Engineer: What surface does this nanobody cover on its target, the ribonuclease P protein component from Kallipyga?

The target sequence is: MDGKQTWPQEVRLRKNEDFNRVYRKGKSAFNRDFQIVGCKNSGGSTRFGISLSKKFGKAHDRNRMKRQIKEIIRQNRESFPRGFDFVILPRLKAKEQNYQWLEKSLFHCLSFWSPKKQ

The starting binder is: QVQLQESGGGLVQAGGSLRLSCTVSGRTSSDYLIGWFRQAAGKGREFVAAMFSDGGNTYHTDSVKGRFTISKDSAKNTMYLQMNSLKPEDTAVYYCAHERPFGVISSEEAYANWGQGTQVTVSS

In silico complex, binder last:
Amino acid sequence: MDGKQTWPQEVRLRKNEDFNRVYRKGKSAFNRDFQIVGCKNSGGSTRFGISLSKKFGKAHDRNRMKRQIKEIIRQNRESFPRGFDFVILPRLKAKEQNYQWLEKSLFHCLSFWSPKKQ
Amino acid sequence: QVQLQESGGGLVQAGGSLRLSCTVSGRTSSDYLIGWFRQAAGKGREFVAAMFSDGGNTYHTDSVKGRFTISKDSAKNTMYLQMNSLKPEDTAVYYCAHERPFGVISSEEAYANWGQGTQVTVSS
């Protein structure tokens, strides 16, 4: 049992208000596995939230996906733009992918994301 | 091969409402992105709204926020664009489009498999 690995509070989006602000003001990109929405924050550390649709799958599937994405982010925090709030939204296709593919796919999706486009 | 069919366009007076439909057929996936775009006479196509079919986040261009709502009927593989408080500036041919494998949600280059379009005319 790997226990529950949670992000420290300073790197986690917690409030519904923060998620809503990211959706409202953020810029978004997608690929086959992910949707990423990101919005500049008040100059603090980059923070992350994970949002899964109820249609994604059973609780086990959702918890596994969250754990994988949290680990990818933990291993690669410096590769994300600084000073932003990101919401990571895994799509149904992501459930079929292994960790190595998810890591590559997440950064492929991020490569289309820009704070200054559209 | 994915095929799209729009319907529900027509003539309406300013302040009125229309509901557009986009029926998706030929898909092999239950998860897809549909975008709505519009093209006024003499202009390029512009993004209006988009939604993921699995009930994910929705997106709207600023000029239609609060007036247009995108939704899905999962039983029919049909997406809707509810257009309220219509203005003459909303007059255009409206298209629905199915995603390419990746891109920016508001960019027309992120979409392939376009419908034929449905005319919406808003009279003053």
């Amino acid at each position: 049992m790997d226990g529950k690995q949670t992000w420290p509070q300073e790197v986690r989006l917690r409030k519904n208000e923060d998620f809503n602000r990211v959706y409202r003001k953020g810029k978004s990109a997608f690929n086959r596995d992910f949707q990423i929405v990101g919005c500049k924050n008040s100059g603090g550390s980059t923070r992350f939230g994970i949002s899964l649709s109820k249609k994604f799958g059973k609780a086990h599937d959702r918890n596994r996906m969250k754990r994988q994405i949290k680990e990818i982010i933990r291993q690669n925090r410096e590769s994300f733009p600084r000073g932003f709030d990101f919401v990571i939204l895994p799509r149904l296709k992501a459930k079929e992918q292994n960790y190595q593919w998810l890591e590559k796919s997440l950064f492929h999706c991020l490569s289309f994301w820009s704070p200054k486009k559209q | 091969q994915v095929q799209l069919q729009e319907s529900g366009g027509g003539l309406v007076q300013a302040g009125g409402s229309l509901r557009l439909s986009c029926t998706v057929s030929g898909r092999t996936s239950s998860d897809y992105l549909i975008g709505w775009f519009r093209q006024a006479a003499g202009k390029g196509r512009e993004f209006v709204a988009a939604m993921f079919s699995d009930g994910g986040n929705t997106y709207h261009t600023d000029s239609v926020k609060g007036r247009f709502t995108i939704s899905k009927d999962s039983a029919k593989n049909t997406m809707y664009l509810q257009m309220n408080s219509l203005k003459p500036e909303d007059t255009a041919v409206y298209y629905c489009a199915h995603e390419r494998p990746f891109g920016v949600i508001s960019s027309e280059e992120a979409y392939a498999n376009w419908g034929q379009g449905t005319q919406v005319t808003v009279s003053s």

Analyst: It covers strands carrying the target's S28, F30 and Q35, loops carrying N31, R32 and R91, and nearby helical residues such as L92, H108 and F112. Numbering runs sequentially along each chain, with no antibody scheme. Every structure and binding outcome here comes from computation, not measurement.

Engineer: The starting binder is the parent until a mutant improves on it. Its Y32, in CDR1, only grazes the target's R91. Is predicted binding worse or better with Y32E?

Analyst: Worse. Glutamate also only grazes R91 and forms no salt bridge, though the binder's D31 gains a backbone hydrogen bond to that arginine. The contacts leave the loss unexplained; the tyrosine may help support CDR1.

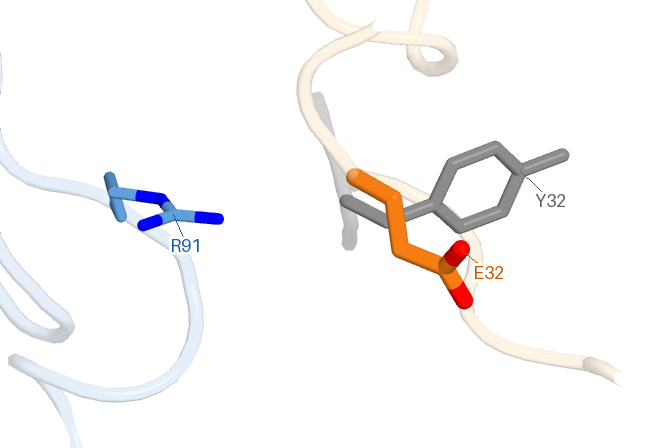
Y32E is shown by the target's R91, with the old side chain gray, the new one orange and target residues blue. In every panel, a dashed line is a polar contact in that particular model; a bond that most other predictions lack is treated as absent in the text.

Engineer: The binder's L33, also in CDR1, rests against the target's F30. If the parent acquires L33I, which way is binding expected to move?

Analyst: Sharply downward, most likely. The mutant has no reliable modelled placement on the target. Isoleucine is just as hydrophobic but branches closer to the backbone, so shape may matter here.

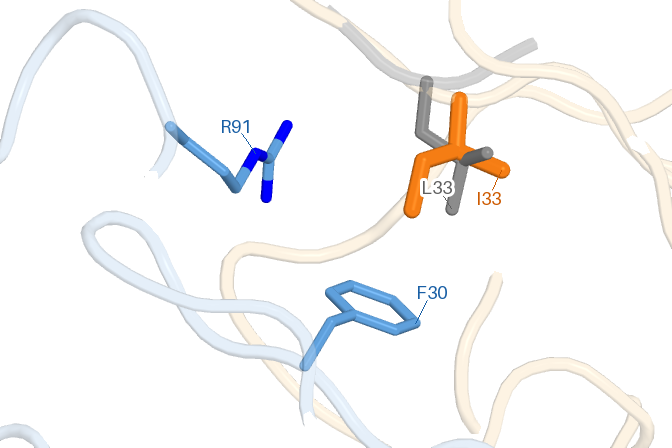
L33I is shown with the target's F30 and R91.

Engineer: D31 in CDR1 lies against the target's R91 and L92, forming a salt bridge with R91 and a hydrogen bond to the L92 backbone. Does D31W strengthen predicted binding?

Analyst: No, predicted binding gets much weaker, and the complex cannot be modelled with confidence. Tryptophan probably suffers from putting a bulky neutral ring where a small acid pairs with arginine.

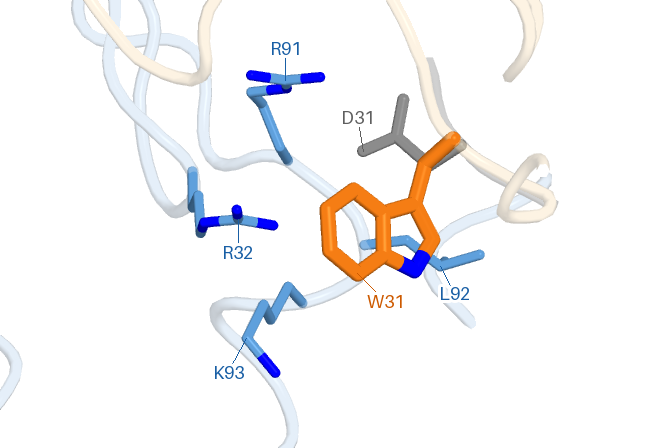
D31W appears beside the target's R32, R91, L92 and K93.

Engineer: Say whether L33Q, replacing the leucine against the target's F30, is predicted to hurt or help.

Analyst: It hurts badly in the prediction, and no dependable arrangement emerges. A polar amide is presumably a poor substitute for leucine against that aromatic ring.

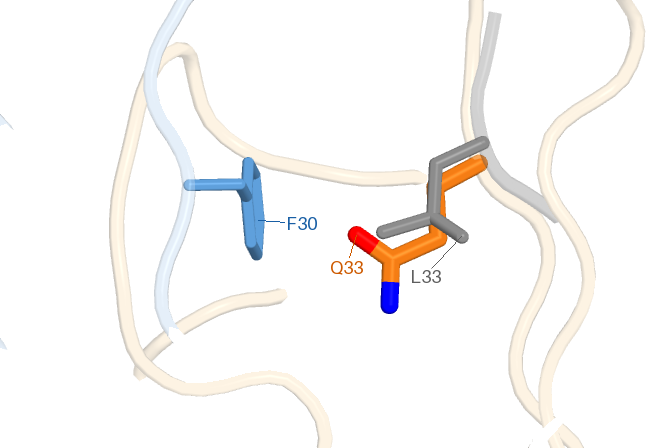
L33Q is drawn with the target's F30.

Engineer: A110 in CDR3 also leans on the target's F30. Can the A110G mutant out-bind the parent in the model?

Analyst: Yes, it is predicted to, and it becomes the parent. Glycine only brushes F30, so the contacts don't account for the gain. Losing the methyl group might let CDR3 settle more comfortably.

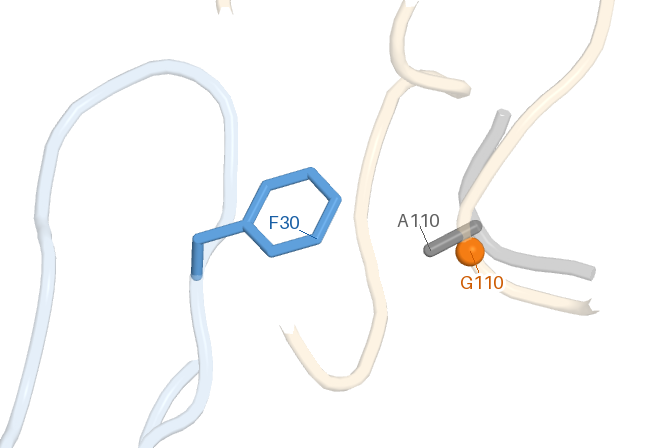
A110G is shown next to the target's F30.

Engineer: S30 in CDR1 makes only glancing contact with the target's L92. Evaluate the effect of S30M on predicted affinity.

Analyst: Predicted affinity decreases. Methionine finds no lasting partner on the target, so it probably adds exposed hydrophobic surface without burying any.

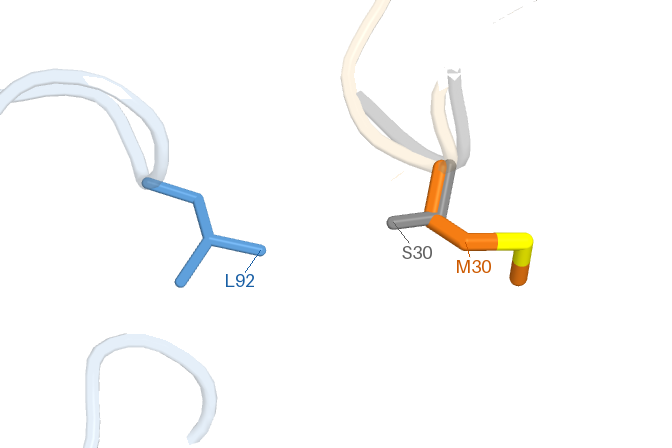
S30M appears with the target's L92.

Engineer: F52 in CDR2 sits against the target's Q35 and R91. Is modelled binding worse or better with F52L?

Analyst: Far worse. Leucine still reaches both residues, and the binder's Y59 gains packing against Q35, but its D31 stops packing against R91. The flat aromatic ring may hold the arginine in place in a way leucine cannot.

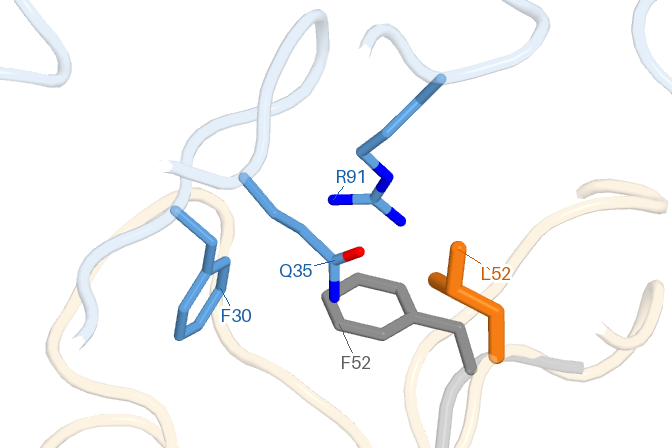
F52L is shown among the target's F30, Q35 and R91.

Engineer: D54 in CDR2 makes a backbone hydrogen bond to the target's K55. Suppose the parent acquires D54I: where does predicted binding go?

Analyst: Upward, most likely, and D54I joins A110G in the parent. Isoleucine nestles against K55 and L92, while the binder's Y59 gains packing against Q35. Lysine has a long hydrocarbon stem, which together with L92 plausibly makes a patch suited to a nonpolar side chain.

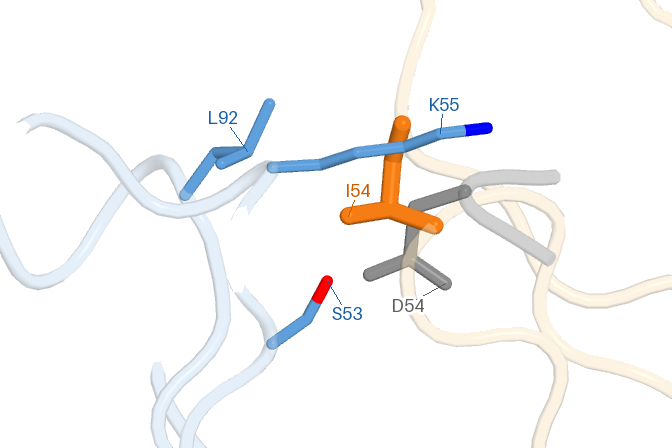
D54I is drawn with the target's S53, K55 and L92.

Engineer: The binder's D31 has its salt bridge to the target's R91 and its hydrogen bond to the L92 backbone. Does D31M strengthen binding in the model?

Analyst: No, predicted binding weakens greatly, with no trustworthy placement. Methionine is slimmer and more flexible than tryptophan, which suggests the trouble is the missing carboxylate more than bulk alone.

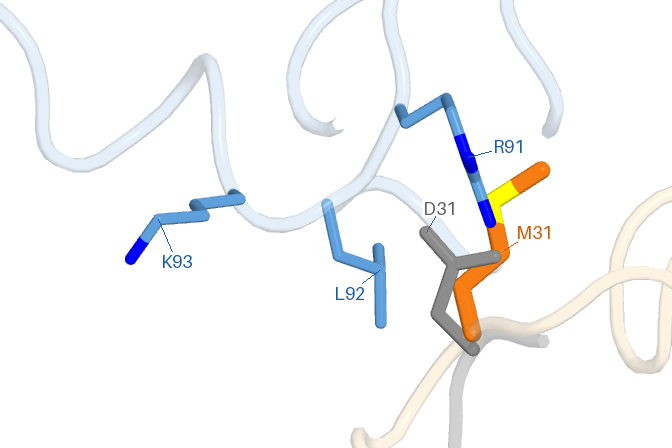
D31M is laid onto the parent's pose beside the target's R91, L92 and K93.

Engineer: I105 in CDR3 lies across the target's S28, F30 and Q35. Is I105F expected to hurt or help?

Analyst: It is expected to hurt considerably. Phenylalanine keeps S28 and F30 but loses Q35. The binder's F52 gains contact with F30, yet its Y59 loses the target's V37, and its framework K65 loses a hydrogen bond to the target's R24 backbone. The larger ring seems to push this side of the interface out of alignment.

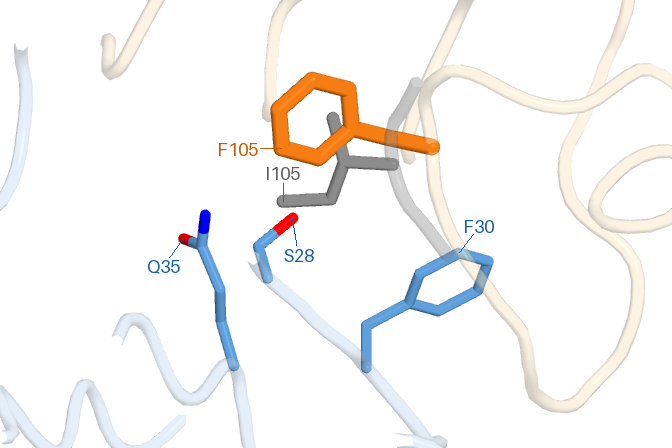
I105F appears with the target's S28, F30 and Q35.

Engineer: With L33V, a shorter side chain replaces the leucine on the target's F30. Can that mutant out-bind the parent, as modelled?

Analyst: No, it is predicted to fall far short. Valine loses F30 and only skims R91, and the binder's Y59 loses V37. It probably lacks both the reach and the shape of leucine.

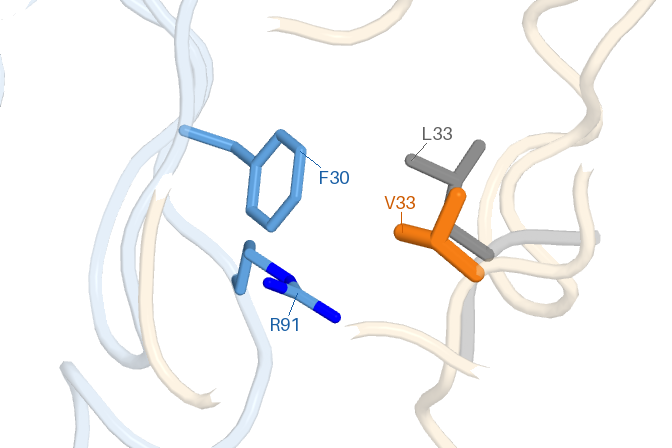
L33V is shown with the target's F30 and R91.

Engineer: D31N swaps the binder's acid at the target's R91 and L92 for an amide of similar size. What is the effect on computed affinity?

Analyst: Computed affinity drops steeply. Asparagine still rests on L92 and makes a backbone hydrogen bond to R91, but the salt bridge and the bond to the L92 backbone disappear, and the binder's Y59 loses V37. With size nearly unchanged, this is the clearest sign that the charge matters.

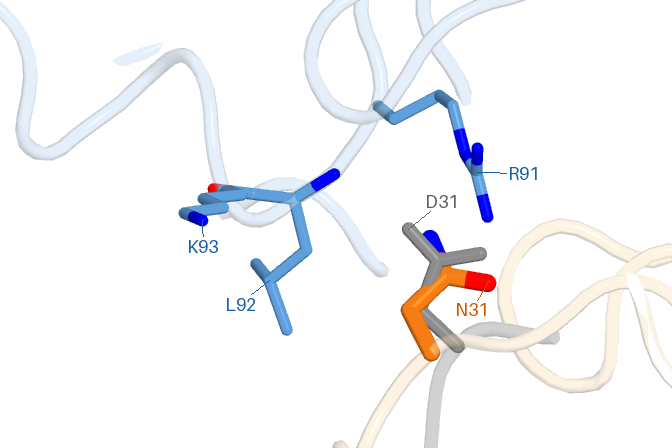
D31N is drawn beside the target's R91, L92 and K93.

Engineer: The parent now carries A110G+D54I, and its L33 still meets the target's F30. On this background, is predicted binding worse or better with L33I?

Analyst: Much worse. This time there is a modelled pose, with isoleucine against F30 and R91. The binder's I105 gains a backbone hydrogen bond with S28, but its K72 comes close to the target's K55, a like charge. Touching F30 is apparently not enough; branching near the backbone, as in valine, may shift how the binder sits.

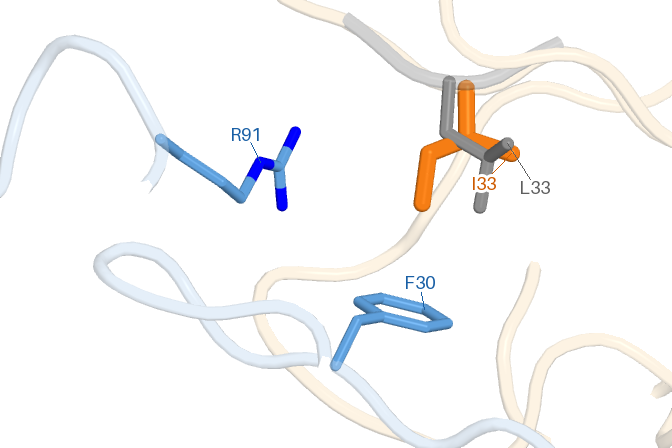
L33I is shown on the A110G+D54I background with the target's F30 and R91.

Engineer: The binder's I54 rests on the target's K55 and L92. If the parent takes on I54L, which way should modelled binding move?

Analyst: Probably nowhere; it stays about flat, and the parent keeps isoleucine. Leucine covers the same residues. The binder's N57 gains a hydrogen bond to Q35 while its Y59 loses packing there. This patch seems to accept either hydrophobic shape.

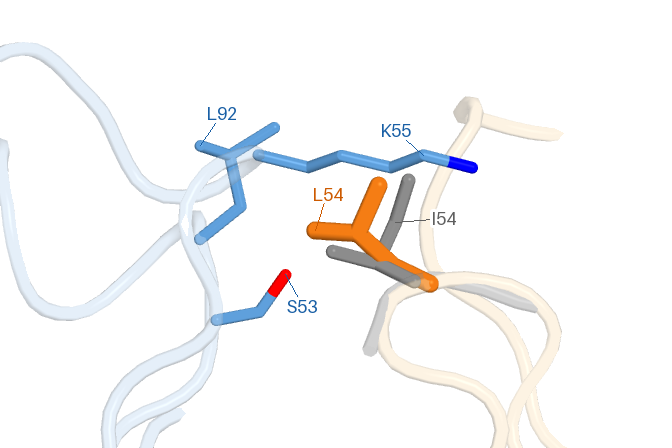
I54L appears with the target's S53, K55 and L92.

Engineer: Does I105T, replacing the isoleucine across the target's S28, F30 and Q35, strengthen predicted binding?

Analyst: Yes, it strengthens predicted binding, and the parent becomes A110G+D54I+I105T. Threonine gives up F30 and Q35 to sit against S28, pairing with it backbone to backbone and also hydrogen bonding to its backbone and side chain. The binder's F52 gains contact with F30. A small hydroxyl-bearing residue likely suits this polar spot, where phenylalanine seems too bulky.

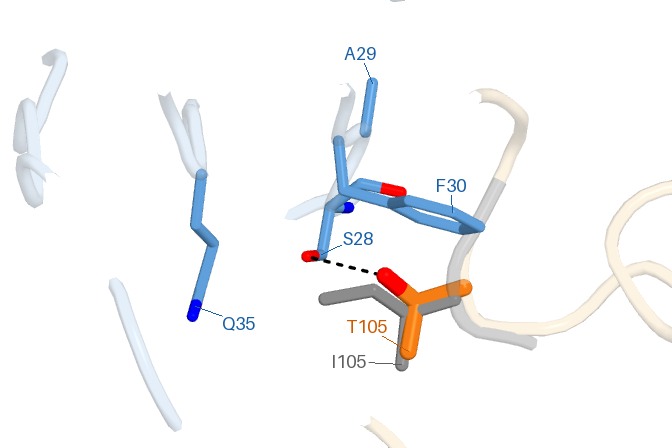
I105T is drawn among the target's S28, A29, F30 and Q35.

Engineer: G103 in CDR3 forms a backbone-to-backbone hydrogen bond with the target's F30. Does G103K hurt or help in the prediction?

Analyst: It hurts predicted binding severely, leaving no credible pose. The backbones approach closely here, so there may be no room for lysine, or the loop may need a conformation that favors glycine.

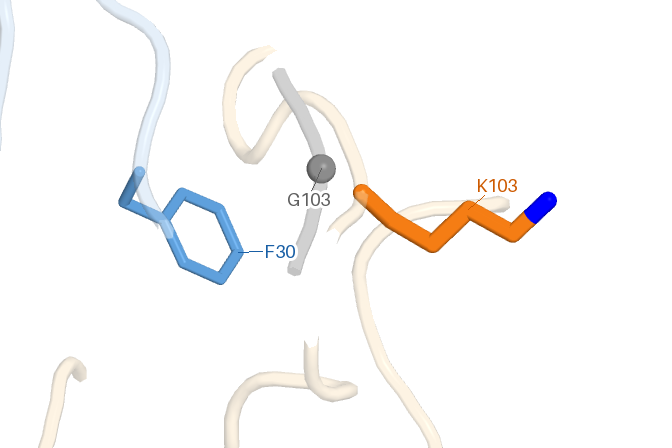
G103K is overlaid on the parent's pose next to the target's F30.

Engineer: V104 in CDR3 lightly brushes the target's S28, A29, F30, F112 and Q118. Is the V104S mutant predicted to out-bind the parent?

Analyst: No, the prediction is roughly a tie, so valine stays. Serine makes the same faint contacts, suggesting that this side chain contributes little.

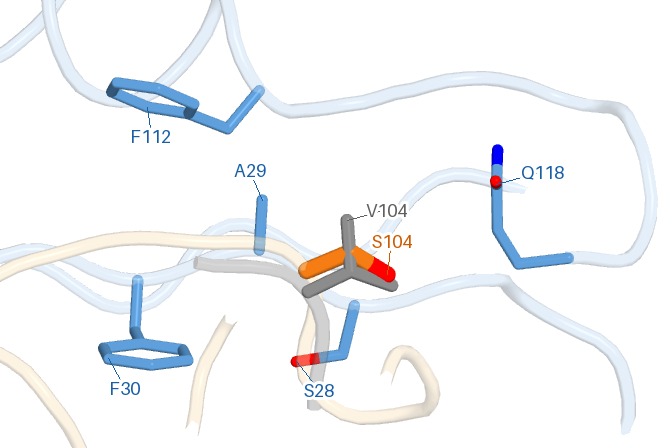
V104S is shown with the target's S28, A29, F30, F112 and Q118.

Engineer: G103A adds a methyl group where the binder's backbone bonds to the target's F30. How does modelled affinity respond?

Analyst: Modelled affinity decreases greatly, and the binder cannot be placed with any certainty. Since even alanine fares so poorly, tight space or backbone geometry is a likelier explanation than lysine's charge.

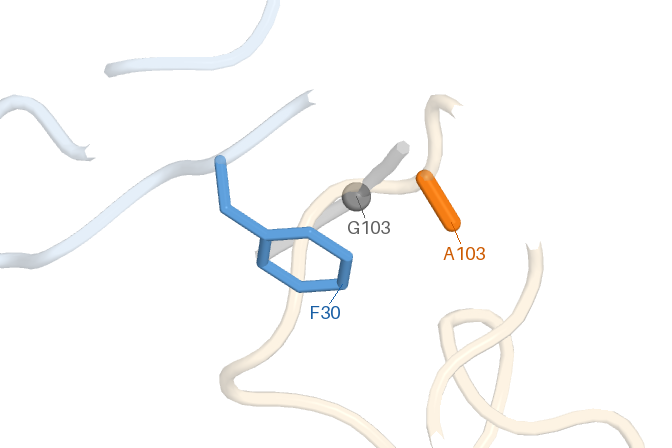
G103A is overlaid on the parent's pose beside the target's F30.

Engineer: Which design comes out best overall?

Analyst: A110G+D54I+I105T, which has a confidently modelled interface and is predicted to bind far better than the starting nanobody.

Its sequence is: QVQLQESGGGLVQAGGSLRLSCTVSGRTSSDYLIGWFRQAAGKGREFVAAMFSIGGNTYHTDSVKGRFTISKDSAKNTMYLQMNSLKPEDTAVYYCAHERPFGVTSSEEGYANWGQGTQVTVSS

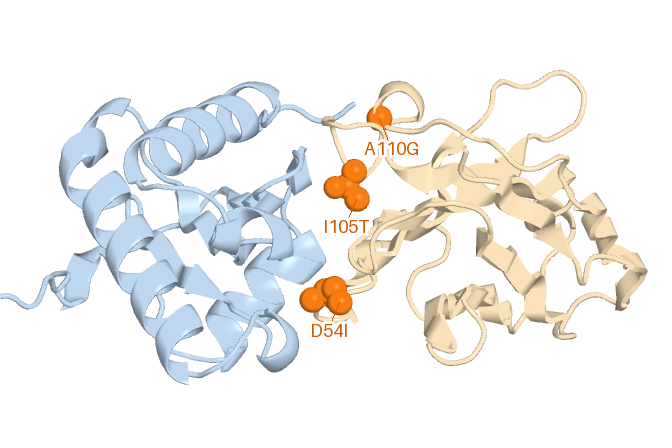
The whole final complex has the target in pale blue, the binder in pale orange and the side chains that differ from the start as orange spheres.

Engineer: What does this target want from a binder?

Analyst: The predictions favor a close fit around the target's F30 and R91. On the binder, that means an acid at 31 for the salt bridge, leucine at 33, an aromatic ring at 52 and glycine at 103 for backbone pairing. They also favor isoleucine or leucine at 54 against the target's K55 and L92, threonine at 105 to hydrogen bond with its S28, and glycine over alanine at 110.

The binder's E99 also forms a salt bridge with the target's R91, its Y59 bonds to Q35, its P101 pairs with the R32 backbone, and its F102 lies against N31, H108 and F112. None of these four is varied, so their importance is inferred from contacts alone.

Position 104 takes valine or serine about equally. The predictions argue against glutamate at 32 and methionine at 30, and most strongly against removing the charge at 31, putting a beta-branched or polar residue at 33, trading the ring at 52 for leucine, adding a side chain at 103, or placing a bulky ring at 105.